User: The target is a YqcC-like domain-containing protein from Gammaproteobacteria.

Target sequence: MTLHDSVRDRLRAIEALLRETEHWQETAPDSSAFASDKPFCLDTLEPLEWLQWVLIPRMHQLLESGQPLPQNFAVAPYYEMALDQAHPVRESMLAELLLLDALFAGEQA

Starting minibinder: GLERVYRIVREWREFLEVMLERSGGDVERFNRFLGFPLDFFLEQYREDLSEEQYRELKRLFAELRREMRRRAEEMARQ

Folding the sequences together gives this model.
Amino acid sequence: MTLHDSVRDRLRAIEALLRETEHWQETAPDSSAFASDKPFCLDTLEPLEWLQWVLIPRMHQLLESGQPLPQNFAVAPYYEMALDQAHPVRESMLAELLLLDALFAGEQA
Amino acid sequence: GLERVYRIVREWREFLEVMLERSGGDVERFNRFLGFPLDFFLEQYREDLSEEQYRELKRLFAELRREMRRRAEEMARQ
């Protein structure tokens, strides 16, 4: 299984988790929400919204274009900070994001 | 002008300072994290910035990355 296939599988699992927990939105946020000058649009998008509307589509675009994936990739640290300790999907989502991050650390030779 | 570029860098510095503090001195983990946000978002900003603004942002992000690496190493020694 290629790295691209593994990344695609992780993205689909993250989407499934968002859907299963009723966090997958049917309507995109207003376009102004994406014009934030802050990291992760943290003033205009909830952490799971940024995941659904920015990260997942961008990663699929890279996979479909055949372009090299980023050599450095880690998103779990942001979500460890941004998801409240009481957030119902915090633990399951962090587990999925760590699996995704680990694919990009796999070139540790 | 470059006012927007300087604002973006200020916001990123503040964010990365929080992430550095939360890292607890785990330099390797923090440095892996530094690579992603700066590289990923630099590409996102390219669509909204002039060539001059993008060039300056890229330069400032490289400086910010080096600064944050130095601070992570300093924190690990404490």

All structures and effects on binding discussed here are computed estimates, untested by experiment.

Does E43→Q make this a better or a worse binder?

Expert: Neither; predicted binding stays comparable. Glutamate and glutamine both only graze target R58, so the charge here seems to contribute little. The starting design remains the parent, the best design so far.

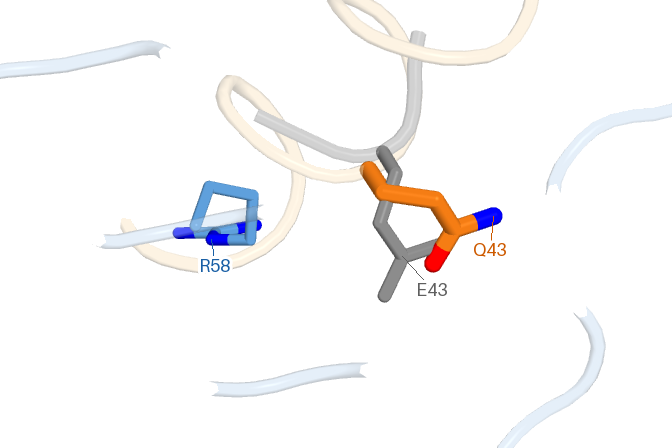
E43→Q beside target R58, with the old side chain gray, the new one orange and target residues blue. Each close-up shows one of several predicted models, with close polar atoms joined by dashes; some don't hold up in repeat predictions, and the text doesn't count them.

User: Will D48→L let the binder engage the target more strongly?

Expert: Yes, more strongly, by prediction. D48, in the binder's second helix, has no steady partner, whereas leucine rests against target A35. Binder R4 also gains a hydrogen bond to the A35 backbone, though binder F15 loses touch with target M81. A nonpolar side chain probably suits alanine's methyl group better than a carboxylate does. This variant becomes the parent.

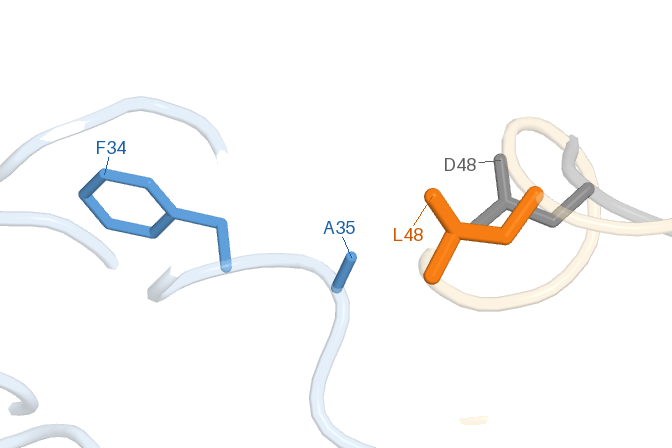
D48→L with target F34 and A35.

User: Suppose I8→H were present. Would this be a poorer binder?

Expert: Yes, it is predicted to be poorer. I8, in the binder's first helix, lies against target D37. Histidine keeps that contact and adds hydrogen bonds to D37's side chain and backbone, while binder R4 loses its close fit against D37. The new bonds may not repay the cost of stripping water from polar groups. I8 stays.

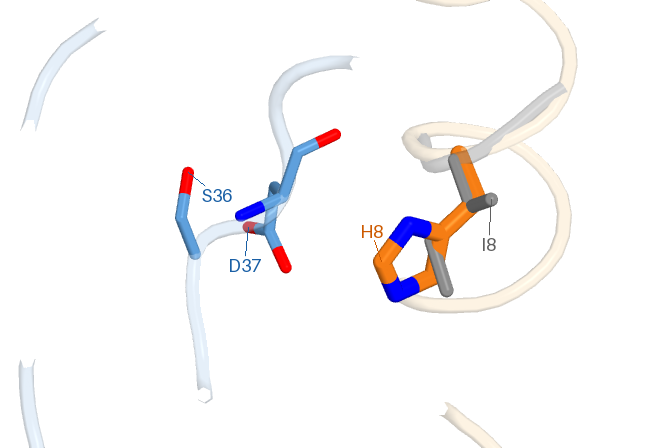
I8→H with target S36 and D37.

User: Is the interaction likely to be reinforced by F15→R?

Expert: No, it is predicted to be severely undermined. Binder F15 nestles among target P39, F40, L42 and Y78, while arginine reaches only P39 and M81. The likely problem is that a charged, flexible chain replaces a ring well suited to this hydrophobic patch. The parent keeps F15.

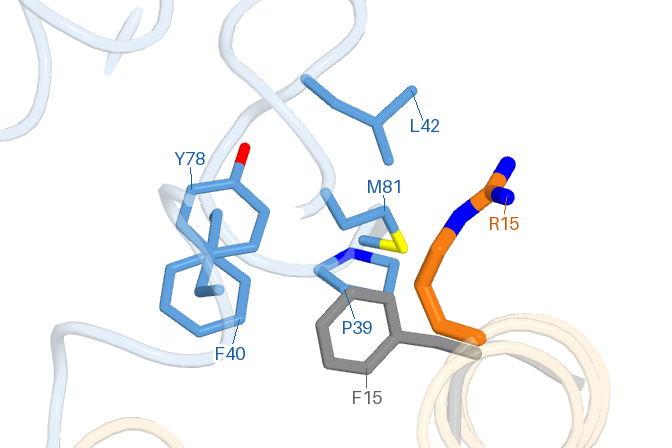
F15→R with target P39, F40, L42, Y78 and M81.

User: Tell me if R4→T/Y45→W compromises binding.

Expert: Yes, modeled binding is compromised. Threonine loses R4's salt bridge to target D37 and its hydrogen bond to the target A35 backbone. Tryptophan leans on D37, where tyrosine only skimmed the loop, but binder L48 loses contact with A35. The lost arginine contacts could explain the decline, though neither edit is tested alone. Both are dropped.

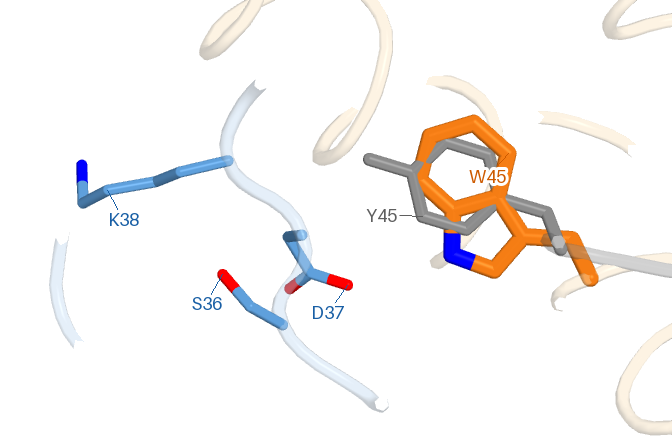
Y45→W with target S36, D37 and K38.

User: Is R22→M/F33→G tolerated without loss of affinity?

Expert: No, predicted affinity falls. Methionine preserves R22's contact with target M81. Binder F33, however, touches target F40, A74, P77 and Y78, and glycine scarcely reaches A74. Losing the ring, along with glycine's tendency to loosen helices, is the likelier cause, but the pairing leaves that unproven. The parent stands.

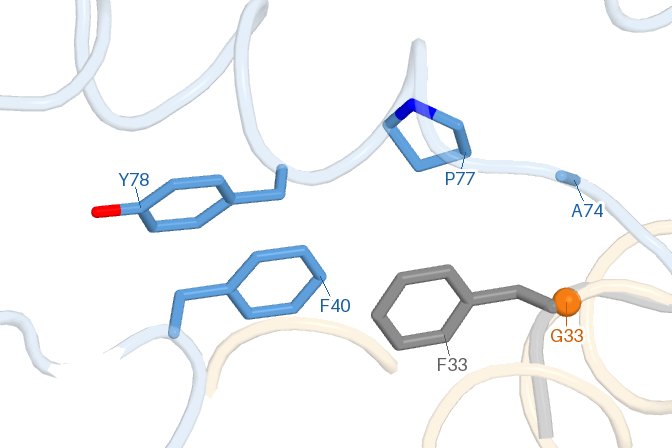
F33→G with target F40, A74, P77 and Y78.

User: Would you judge the binder better or worse with E11→D?

Expert: Neither; the prediction is comparable. The shorter acid still lies against target K38 and forms the salt bridge. Changes elsewhere may offset each other: for example, binder R7 loses its salt bridge to target D37, while binder Y45 gains a hydrogen bond to that residue's backbone. E11 stays.

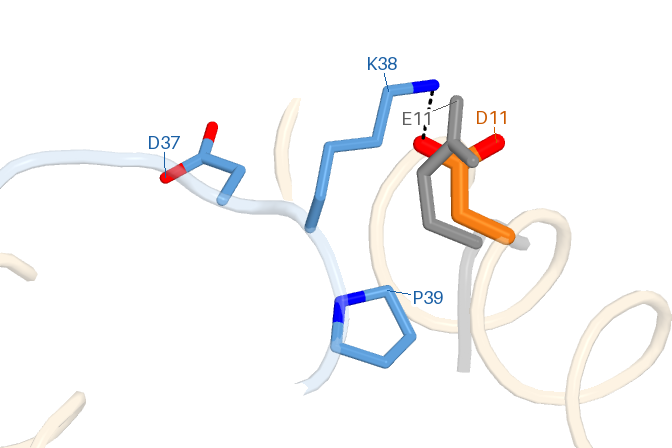
E11→D with target D37, K38 and P39.

User: Will E43→W/Q44→V make the binder hold the target more strongly?

Expert: No, less strongly in the model. Tryptophan turns a faint contact with target R58 into fuller contact with R58 and Q61, and binder E47 gains a salt bridge to R58. Valine trades a light touch on target V54 for one on R58. These contacts do not explain the decline. Neither edit is kept.

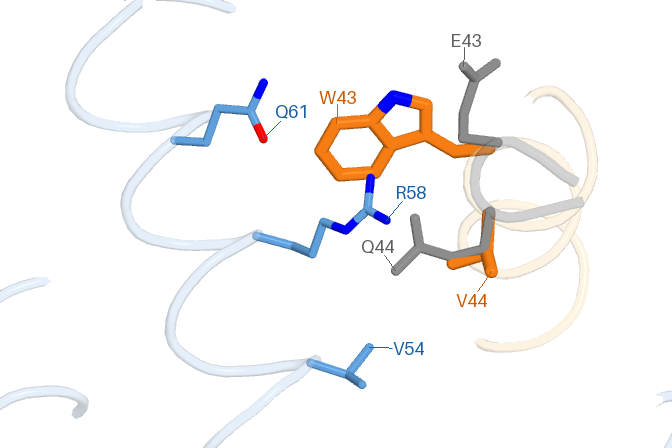
E43→W/Q44→V with target V54, R58 and Q61.

User: Suppose the binder carried F40→M. Would it bind more poorly?

Expert: No, it is expected to be about as good as before. Like binder F40, methionine sits against target W50, V54 and R58. This helical surface seems to accept hydrophobic bulk without requiring a ring. The parent keeps phenylalanine.

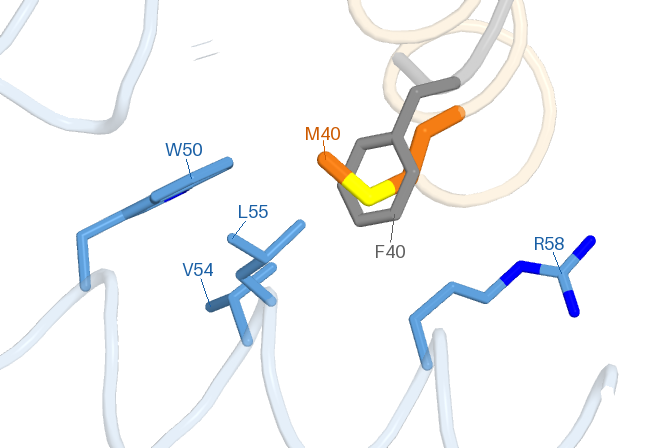
Binder F40→M with target W50, V54, L55 and R58.

User: Is G35→H likely to reinforce the interaction?

Expert: No, the prediction leaves it as is. Histidine settles against target N72, which glycine hardly reaches, but the added contact with this polar loop residue brings no evident benefit. G35 stays.

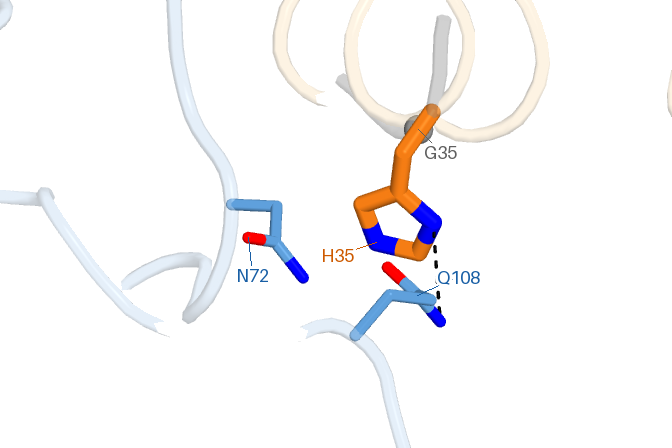
G35→H with target N72 and Q108.

User: Tell me whether E11→Q compromises binding.

Expert: Yes, predicted binding suffers. Glutamine still lies against target K38 but cannot form the salt bridge. Since aspartate is tolerated, negative charge appears to matter more here than length. The parent keeps E11.

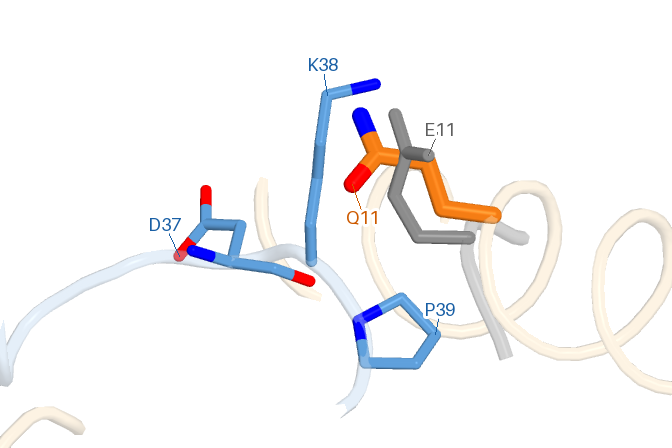
E11→Q with target D37, K38 and P39.

User: Can the binder take I8→S/R29→K without losing affinity?

Expert: No, computed affinity drops. Lysine maintains R29's salt bridge to target E80, but serine only brushes target D37, and binder R4 also fits less closely against D37. That points toward position 8, although the edits are not separated. Neither is carried forward.

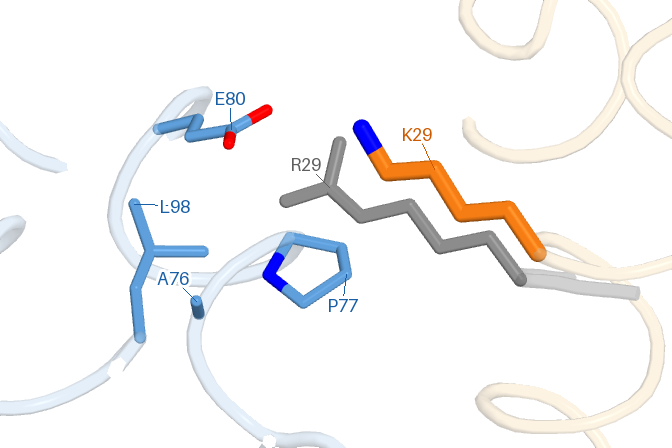
R29→K with target A76, P77, E80 and L98.

User: Does F41→H turn this into a better or a worse binder?

Expert: A better binder, according to the prediction. Histidine retains the ring contacts with target F40 and W50 and adds a hydrogen bond to the backbone of target F40. It plausibly satisfies a polar group while filling much the same space. This variant, which also carries L48, becomes the parent.

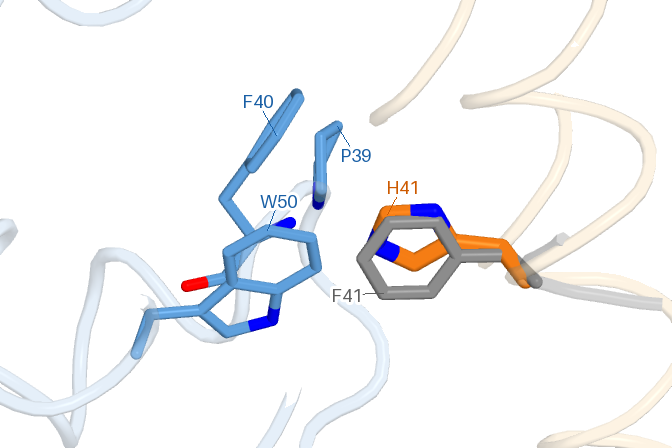
F41→H with target P39, F40 and W50.

User: Will R71→I let the binder engage more strongly?

Expert: No, about as strongly in the model. Position 71 lies in the binder's third helix, and neither side chain makes lasting contact with the target. R71 stays.

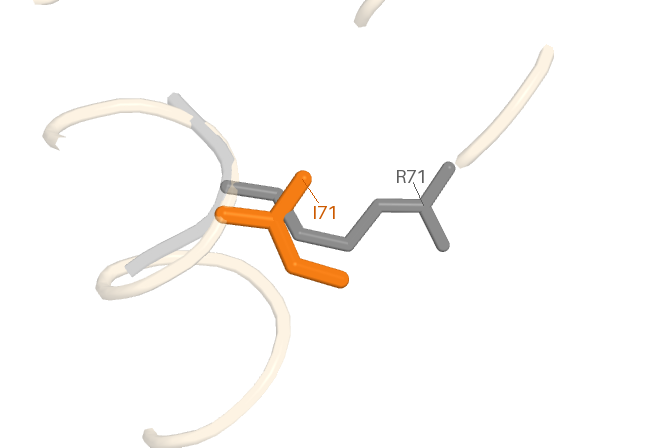
R71→I, with no target residue near enough to draw.

User: Suppose I8→T/Y45→E were present. Would the binder be poorer?

Expert: Yes, a poorer one is predicted. Threonine hardly reaches target D37, and binder R4 loses its salt bridge there. Glutamate, like tyrosine, only skims the loop, but it brings negative charge near D37. Lost contact and repulsion could both contribute. The parent is unchanged.

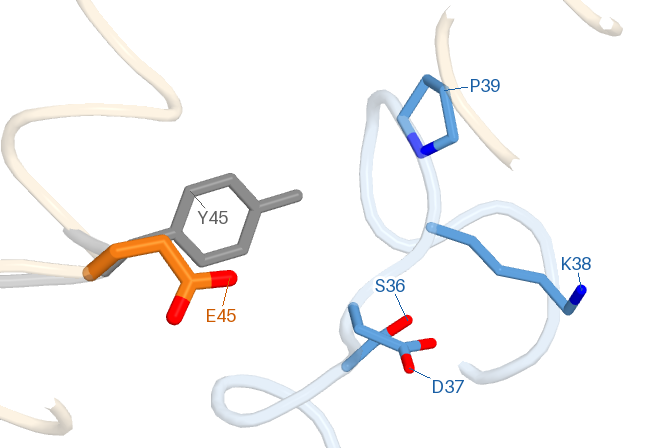
Y45→E with target S36, D37, K38 and P39.

User: Is the interaction likely to be reinforced by I8→N/Q44→W?

Expert: No, it is expected to be greatly weakened. Asparagine adds a hydrogen bond to target D37, and tryptophan presses against target F34 and V54, where glutamine only brushed V54. Binder H41, however, loses both its hydrogen bond and its ring contact with target F40. The bulky tryptophan may displace it, or the polar residue at 8 may be costly. Both edits are dropped.

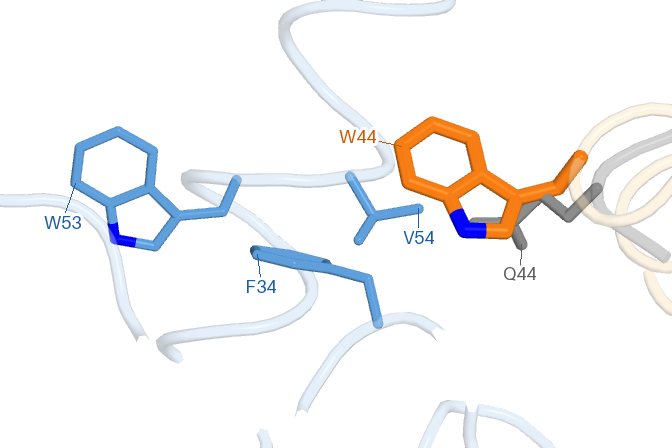
Q44→W with target F34, W53 and V54.

User: Tell me if E11→Q compromises binding now that the parent has H41.

Expert: Yes, predicted binding is again compromised. Contact with target K38 persists without the salt bridge, and a new hydrogen bond from binder Y45 to the target D37 backbone apparently fails to compensate. E11 stays.

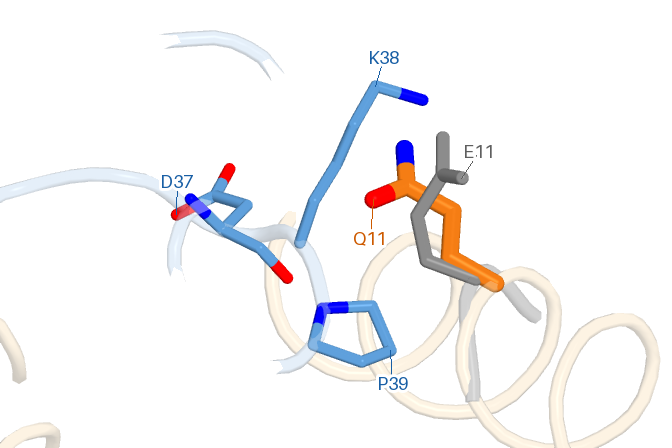
E11→Q beside target D37, K38 and P39.

User: Is W12→F/Q44→L tolerated without loss of affinity?

Expert: Yes, and predicted affinity even improves. Phenylalanine keeps W12's contact with target P39 and adds K38, while leucine sits against target V54, which glutamine only grazed. Nearby contacts shift, with binder F36 gaining target F40 and N72 but losing L55. The smaller ring may fit the loop better, and leucine is a natural partner for valine, but neither edit can be credited alone. Both are kept.

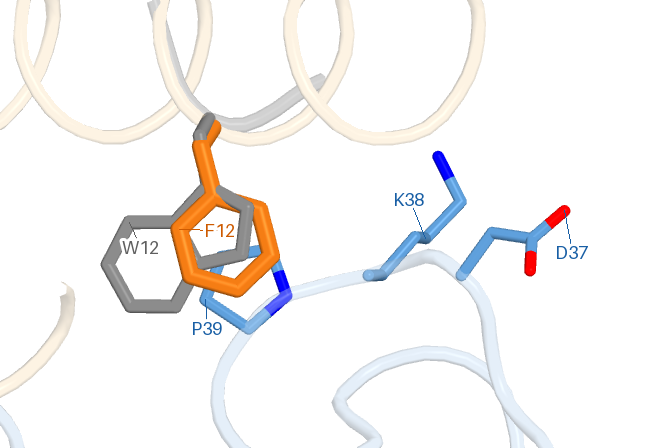
W12→F with target D37, K38 and P39.

User: Which design is best overall?

Expert: The variant carrying W12→F/F41→H/Q44→L/D48→L. It is predicted to bind far better than the start, and its interface is modeled with confidence.

Its sequence: GLERVYRIVREFREFLEVMLERSGGDVERFNRFLGFPLDFHLELYRELLSEEQYRELKRLFAELRREMRRRAEEMARQ

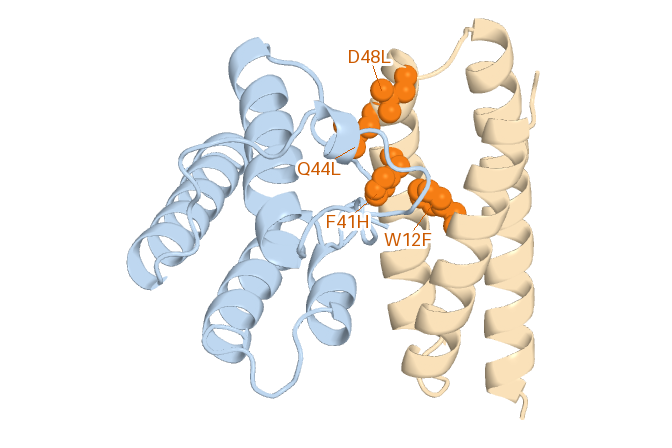
The final complex, with the target pale blue, the binder pale orange and side chains that differ from the start as orange spheres.

User: What does this target want from a binder?

Expert: The predictions favor a hydrophobic center. Binder F15 covers the patch around target P39, F40, L42 and Y78, with binder M19, F33 and F36 on neighboring surface. Binder position 40 takes phenylalanine or methionine against target W50, and position 41 favors histidine, which can hydrogen bond to the target backbone. Leucine at 48 suits target A35, and binder F12 and L44 are favored as a pair.

Around that center, the models favor complementary charge, most clearly an acid at binder position 11 facing target K38. The best design also keeps R4 and R7 opposite target D37, I8 and Y45 along the same loop, and R29 opposite target E80.

The predictions argue against arginine at binder position 15, glutamine at 11 and histidine at 8. With less certainty, because the edits come in pairs, they also disfavor other polar residues at 8, threonine at 4, glycine at 33, glutamate at 45 and tryptophan at 43, 44 or 45.